The target is a phage protein from Myxococcaceae.

Target sequence: MSLKDRLSKSKHKLIEQVTIDGERINLCRPTNPERLAVLDAAREAGEIGEDNKPLTNEGGLRLIARVVAAVAYDPETGERVFNPTDSADIETVYRAPWLEDVSKPAIAALHPNLEEVRGNS

Starting binder sequence: MSEEEALEEVEWLIDFFESQLELSKKEGAENIKVIENFAYSILDYIEEAFPKDGERTKRLRKRLEKLLAEVRELQ

All structures and binding effects described here are predicted by computation, and none has been measured in a laboratory.

The first step changes the binder's glutamate 3 to leucine, near the start of helix 1, where Glu3 only grazes the target's Val117. Predicted affinity is essentially unchanged, and the starting design stays in place. Leu3 brushes the target's Val117 and Asn120 without settling against either, so it probably buries too little surface to matter.

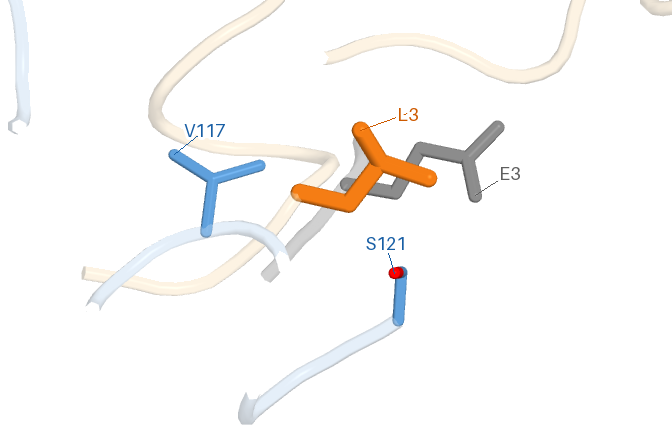
Glutamate 3 to leucine, with the old binder side chain in gray, the new one in orange, and the target's Val117 and Ser121 in blue. The close-ups each come from a single predicted structure, whose polar contacts are dashed; the text goes by what most predictions agree on, which may be fewer bonds.

In the binder's helix 2, the next substitution is alanine 49 to serine. Ala49 makes marginal contact with the target's Leu114. Computed binding holds level, and alanine stays. Ser49 lies just within reach of the target's Leu114 and Arg118, and its hydroxyl appears to find no steady partner.

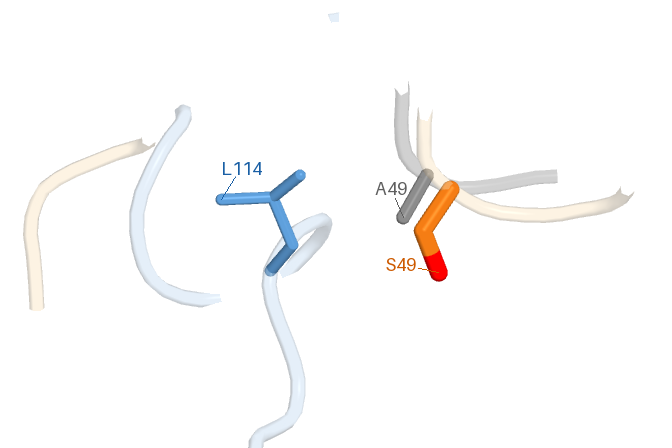
Alanine 49 to serine, beside the target's Leu114.

Lysine 52 to proline alters a binder loop residue that has no lasting contact with the target. The substitution is expected to leave affinity about the same and is not kept. Pro52 also stays clear of the target, and any stiffening of this loop seems to have little bearing on the interface.

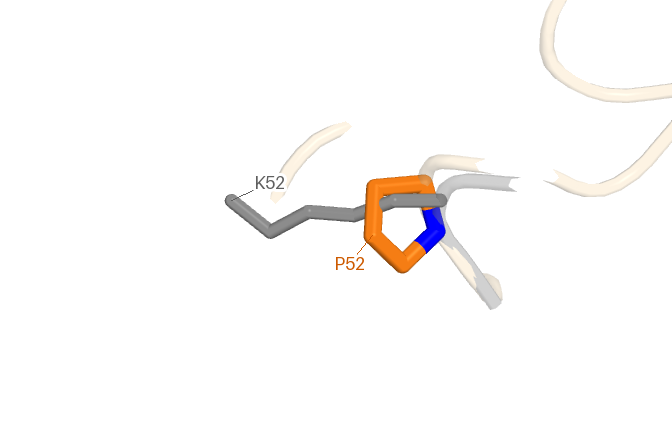
Lysine 52 to proline, with no target residue near enough to show.

Back in helix 1, the binder goes from alanine 6 to isoleucine. Ala6 rests against the target's Pro112 and Val117. Predicted affinity hardly moves, so alanine remains. Ile6 meets the same residues, which suggests that its extra bulk finds nothing new to fill.

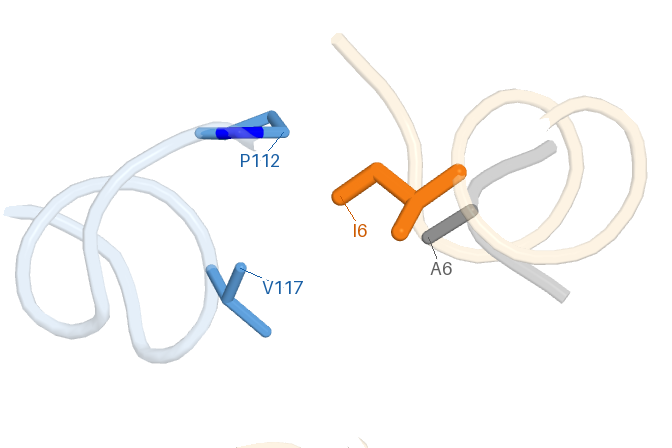
Alanine 6 to isoleucine, with the target's Pro112 and Val117.

The next step takes glutamate 27 to leucine at the end of the binder's helix 1. Glu27 lies against the target's Asn57 and hydrogen-bonds to its backbone. Predicted affinity decreases, and the substitution is dropped. The complex cannot be modelled with confidence, so the contacts of Leu27 are unknown. A leucine side chain cannot form the hydrogen bond, which is a plausible cause.

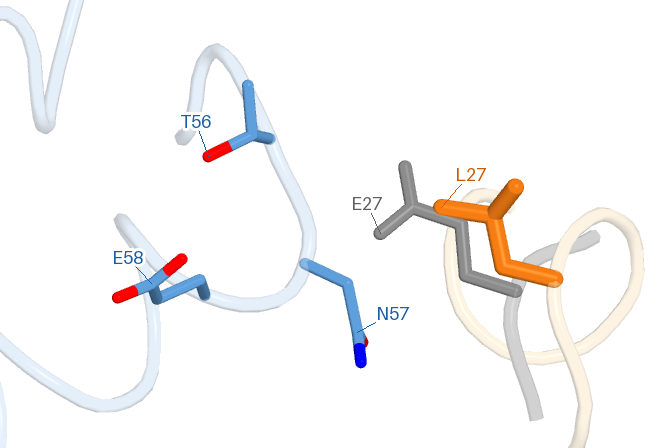
Glutamate 27 to leucine, near the target's Thr56, Asn57 and Glu58.

Tyrosine 45 to tryptophan enlarges an aromatic residue on the binder's helix 2. Tyr45 contacts the target's His111, Pro112 and Leu114, and hydrogen-bonds to the Pro112 backbone. Computed binding stays about where it was, and tyrosine is retained. Trp45 keeps these interactions except the one with Leu114, while the binder's Glu48 loses a backbone hydrogen bond with the target's Arg118. The larger ring seems to do much the same job.

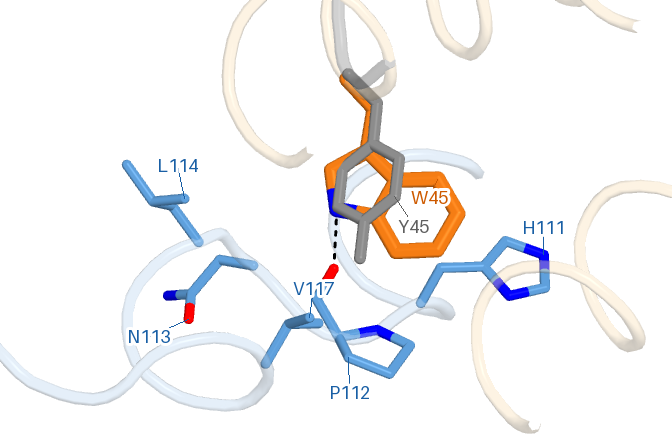
Tyrosine 45 to tryptophan, among the target's His111, Pro112, Asn113, Leu114 and Val117.

On the binder's helix 1, leucine 23 to serine replaces a side chain that spans Pro54, Thr56 and Asn57 in a target loop. This is predicted to destabilize the complex, so leucine stays. Ser23 reaches only Asn57, although the binder's Glu27 picks up contact with Thr56. The likely cost is the loss of nonpolar cover over the loop, especially the proline ring.

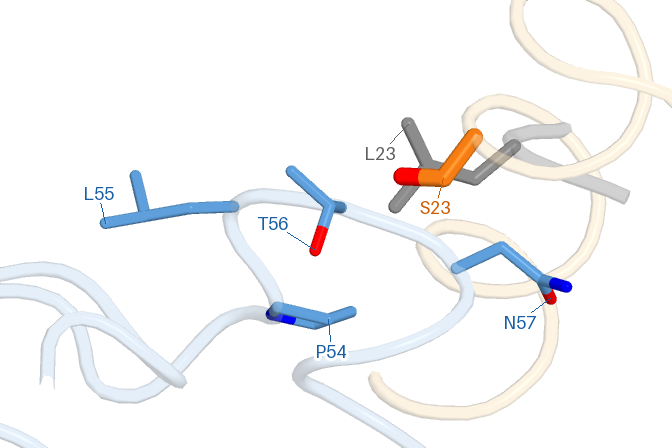
Leucine 23 to serine, along the target's Pro54, Leu55, Thr56 and Asn57.

Alanine 6 to valine returns to the binder position that faces the target's Pro112 and Val117. No appreciable change in affinity is predicted, and the starting sequence is still the best design so far. Val6 touches only Val117, and the binder's Tyr45 no longer presses against Pro112. With alanine, valine and isoleucine performing alike, side-chain size appears to matter little here.

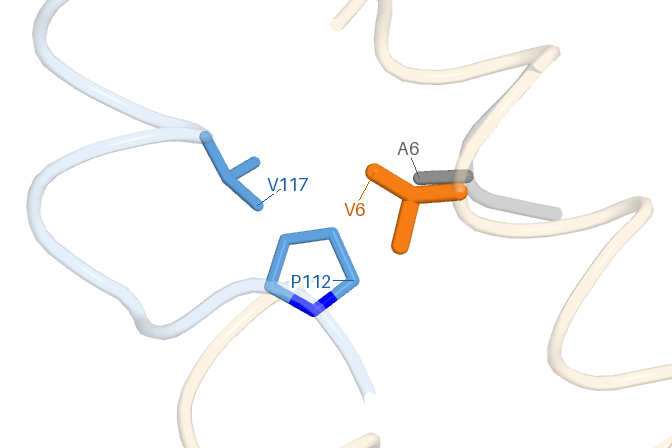
Alanine 6 to valine, with the target's Pro112 and Val117.

The following step changes serine 41 to alanine in the middle of the binder's helix 2. Ser41 sits against the target's Lys104 and hydrogen-bonds to its His111. Computed binding goes up sharply, and this becomes the best design so far. Ala41 gives up the hydrogen bond, keeps Lys104 and adds the target's Ile107.

Contacts shift elsewhere too. The binder's Leu23, Glu27 and Val34 gain the target's Leu55, Thr56 and Leu99, respectively, while its Ala6 loosens from the target's Pro112 and Val117, and its Ile42 from His111. A methyl group probably suits the nonpolar surface of Ile107 better than a hydroxyl, which is costly to take out of water. Alanine's stronger preference for helices may also help.

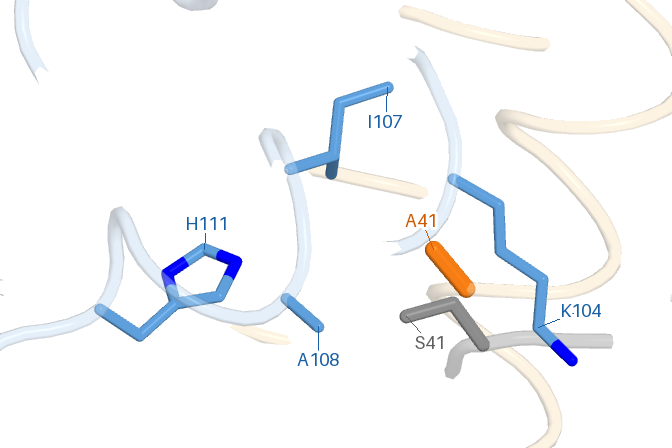
Serine 41 to alanine, facing the target's Lys104, Ile107, Ala108 and His111.

With Ala41 carried forward, the next substitution is glutamate 30 to leucine, in the loop between the binder's first two helices. Glu30 touches the target's Leu61, hydrogen-bonds to its Tyr94 and sits near the like charge of its Glu58. Predicted affinity is about the same, and glutamate stays. Leu30 lies against the target's Asn57 and Glu58, and the binder's Glu27 loses the target's Thr56. Relief of charge repulsion may be offset by the lost interactions.

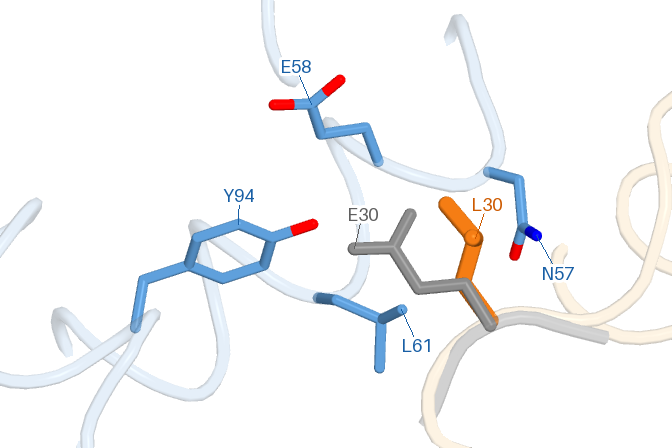
Glutamate 30 to leucine, with the target's Asn57, Glu58, Leu61 and Tyr94.

In the same binder loop, asparagine 31 to glycine removes a side chain that leans on the target's Leu61. The substitution is expected to reduce affinity and is discarded. Gly31 scarcely reaches Leu61, and the binder's Val34, Ile35 and Tyr40 lose the target's Leu99, Leu61 and Lys104, respectively. New contacts from the binder's Phe17 and Glu30 to the target's Ile64 and Asn57 do not compensate. A more flexible loop may seat helix 2 less well.

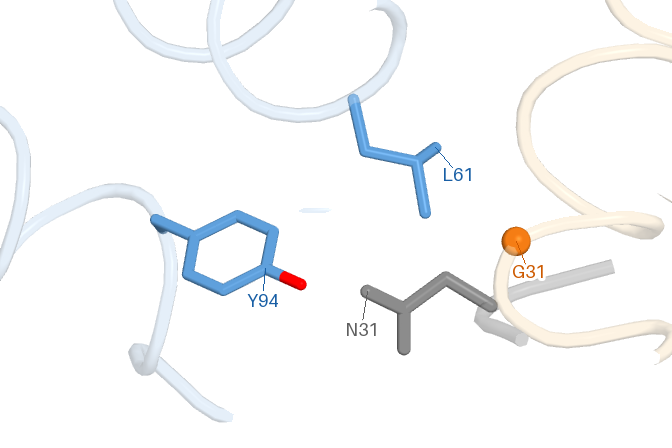
Asparagine 31 to glycine, near the target's Leu61 and Tyr94.

Glycine 28 to serine adds a side chain to this binder loop, where Gly28 makes a backbone hydrogen bond with the target's Asn57. Computed binding goes down, so glycine is kept. The hydrogen bond survives, but the binder's Val34 loses the target's Leu99 and Glu100, and its Ile35 loses the target's Leu61, while its Phe16 and Phe17 gain the target's Ile64. Glycine may allow a turn that serine strains, shifting how the helices lie.

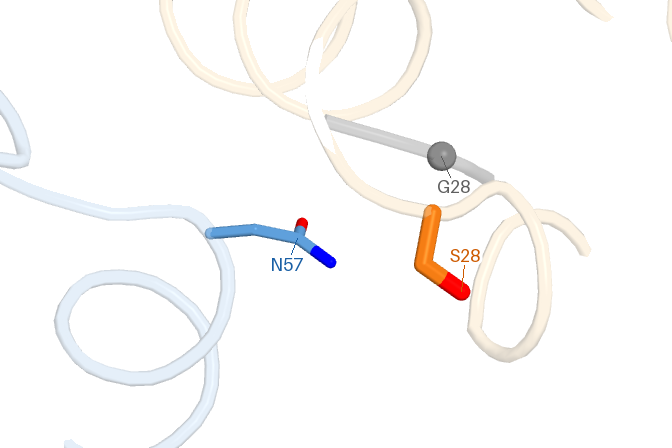
Glycine 28 to serine, beside the target's Asn57.

The next step puts an aromatic ring on the binder's helix 1, changing glutamate 9 to phenylalanine. In the best design so far, Glu9 only skims the target's Arg35. Predicted affinity decreases steeply, and the substitution is rejected. Phe9 nestles against the target's Leu110, His111 and Pro112, and the binder's Phe17 and Phe38 also gain contacts. However, the binder's Val34, Ile35 and Tyr40 again part from the target's Leu99, Leu61 and Lys104. The ring may win local packing at the expense of the overall fit, and it removes a charge complementary to Arg35.

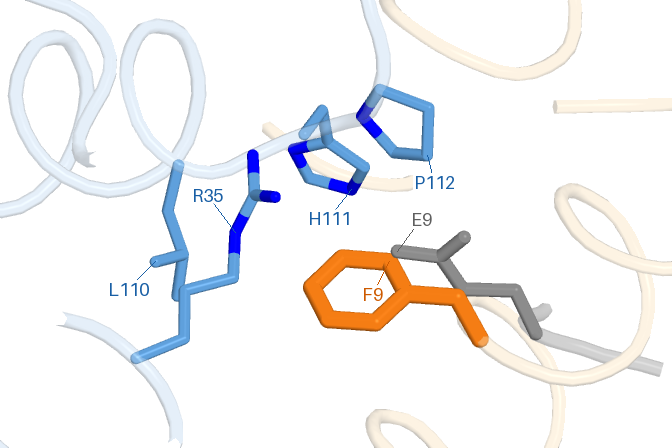
Glutamate 9 to phenylalanine, with the target's Arg35, Leu110, His111 and Pro112.

Further along the binder's helix 1 comes glutamine 20 to leucine. Gln20 rests on the target's Pro54 and Gly60 and hydrogen-bonds to both the backbone and the side chain of its Asn57. The substitution is predicted to stabilize the complex, and it joins Ala41 in the best design so far. Leu20 fits against Asn57 and Gly60 without those hydrogen bonds. In a sheltered position, an amide's bonds may do little more than repay the cost of shedding water, so a nonpolar side chain of similar size is probably the better fit.

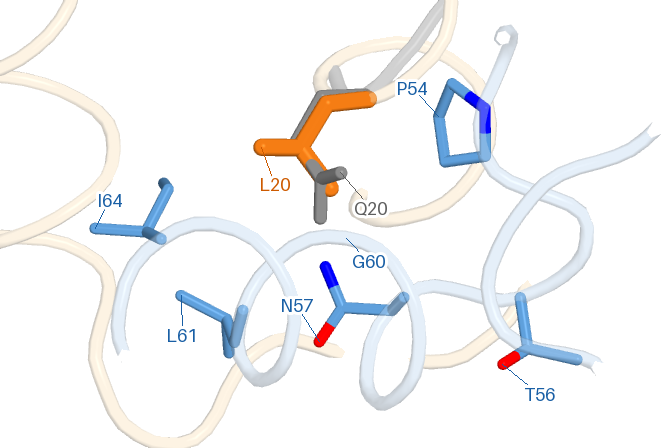
Glutamine 20 to leucine, among the target's Pro54, Thr56, Asn57, Gly60, Leu61 and Ile64.

On the binder carrying Leu20 and Ala41, isoleucine 42 to threonine changes a helix 2 residue in light contact with the target's His111. Computed binding goes down, and isoleucine stays. Thr42 both touches and hydrogen-bonds to His111, and the binder's Glu9 gains a salt bridge with the target's Arg29. Yet the binder's Val34 loses the target's Leu99 and Glu100, and its Ile35 loses the target's Leu61. Threonine is more polar and less favorable in a helix, so it may support helix 2 less well.

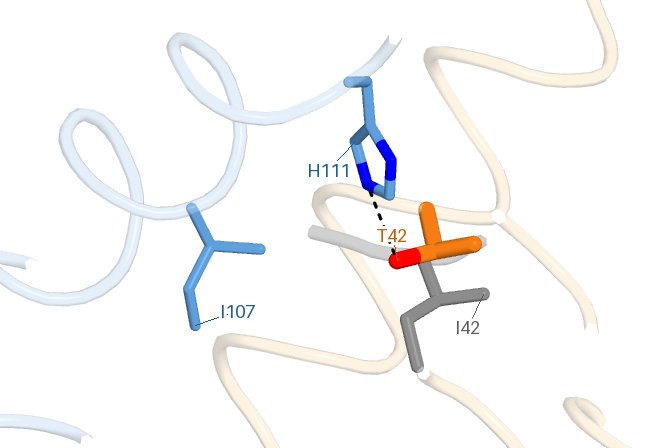
Isoleucine 42 to threonine, near the target's Ile107 and His111.

Tyrosine 40 to glutamate places a negative charge on the binder's helix 2, where Tyr40 lies along the target's Lys104. Predicted affinity shows no real change, and tyrosine is retained. Glu40 also lies along Lys104 but forms no salt bridge, suggesting that either side chain can supply this contact.

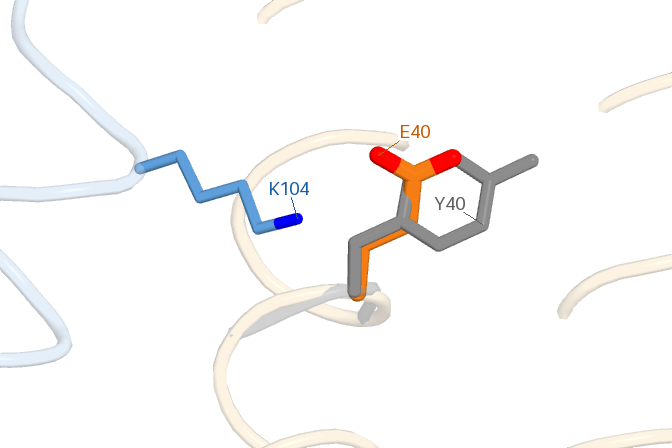
Tyrosine 40 to glutamate, beside the target's Lys104.

Asparagine 31 to valine revisits the binder loop position that contacts the target's Leu61. This is expected to reduce affinity greatly and is not carried forward. Val31 touches both Leu61 and the target's Asn57, but helix 1 sits differently. The binder's Leu20 trades the target's Gly60 for Pro54, its Leu23 loses Asn57, and its Ser24 exchanges its hydrogen bond to Asn57 for a backbone one. Since both glycine and the branched valine fare worse, asparagine probably supports a particular loop shape.

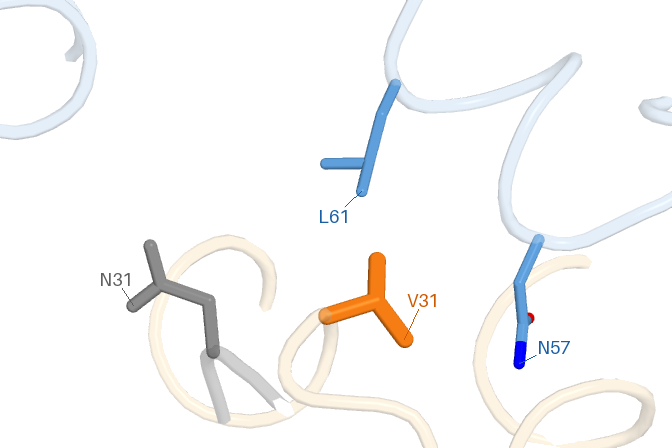
Asparagine 31 to valine, with the old binder overlaid on the new pose near the target's Asn57 and Leu61.

Another step changes leucine 23 to glutamine on the binder's helix 1. Leu23 now covers the target's Pro54, Leu55, Thr56 and Asn57. Predicted affinity decreases, so leucine remains. Gln23 keeps only Thr56 and Asn57, although the binder's Ala41 gains contact with the target's Lys104. Like serine, the longer glutamine loses Pro54, which points to a need for nonpolar bulk rather than length alone.

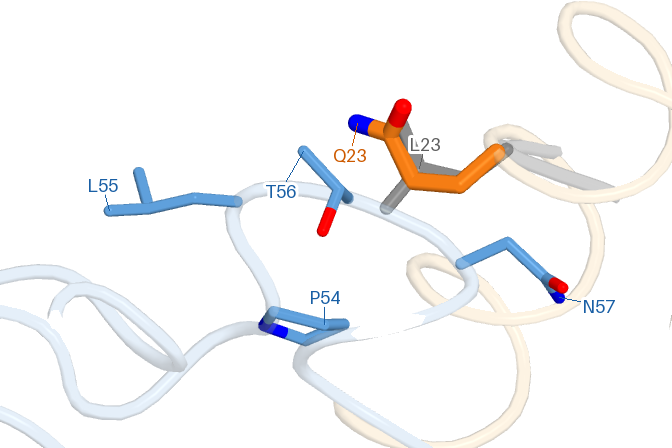
Leucine 23 to glutamine, along the target's Pro54, Leu55, Thr56 and Asn57.

Asparagine 37 to phenylalanine replaces a polar residue on the binder's helix 2. Asn37 hydrogen-bonds to the target's Ser103 and Glu100 backbone, and touches its Lys104. The substitution is predicted to destabilize the complex and is dropped. Phe37 rests on Glu100 and has only a backbone hydrogen bond with Ser103. The binder's Phe16 and Phe17 gain contacts, but its Lys33, Val34 and Ile35 lose the target's Glu100, Leu99 and Leu61, respectively. The compact amide seems to match polar groups that a bulky ring cannot satisfy.

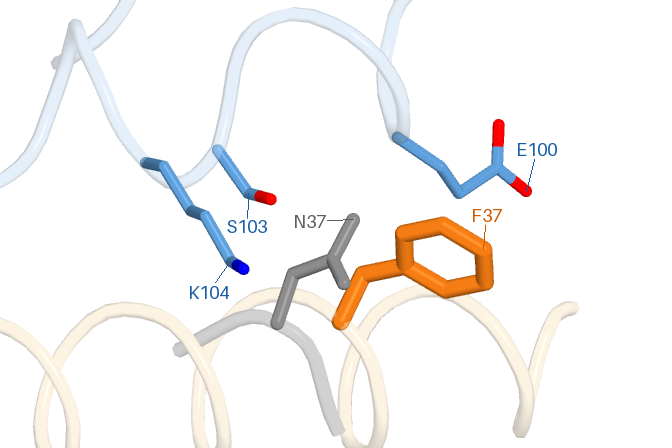
Asparagine 37 to phenylalanine, facing the target's Glu100, Ser103 and Lys104.

The best design overall carries serine 41 to alanine and glutamine 20 to leucine. Its predicted affinity is far higher than that of the starting binder, and its interface is modelled with confidence.

Final binder sequence: MSEEEALEEVEWLIDFFESLLELSKKEGAENIKVIENFAYAILDYIEEAFPKDGERTKRLRKRLEKLLAEVRELQ

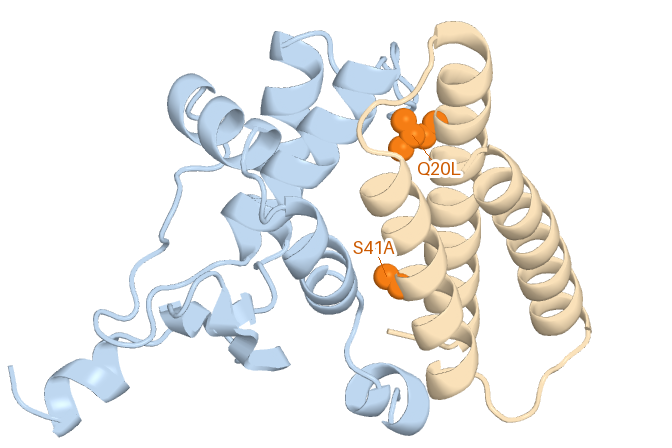
The whole final complex, with the target in pale blue, the binder in pale orange, and the binder's Leu20 and Ala41 side chains as orange spheres.

The predictions favor a binder that covers the target's loop from Pro54 to Asn57 with helix 1 and follows the target from Leu99 to Pro112 with helix 2. On binder helix 1, they favor leucine at positions 20 and 23, with Glu27 hydrogen-bonding to the backbone of the target's Asn57. On binder helix 2, they favor a small nonpolar residue at 41 against the target's Ile107, isoleucine over threonine at 42, and asparagine at 37 for the target's Glu100 backbone and Ser103. Either tyrosine or tryptophan serves at binder position 45. The binder's Phe16, Val34, Ile35 and Phe38 supply further nonpolar contacts, though no step tests them directly.

The predictions disfavor polar side chains at binder position 23, leucine at 27, phenylalanine at 9 or 37, and the replacements tried for the loop residues Gly28 and Asn31. The substitutions at binder positions 3, 6, 30, 40, 49 and 52 make little difference. A new local contact is a poor guide on its own: several designs with lower predicted affinity gain one while the binder's Val34 and Ile35 lose the target's Leu99 and Leu61, so that packing appears worth preserving.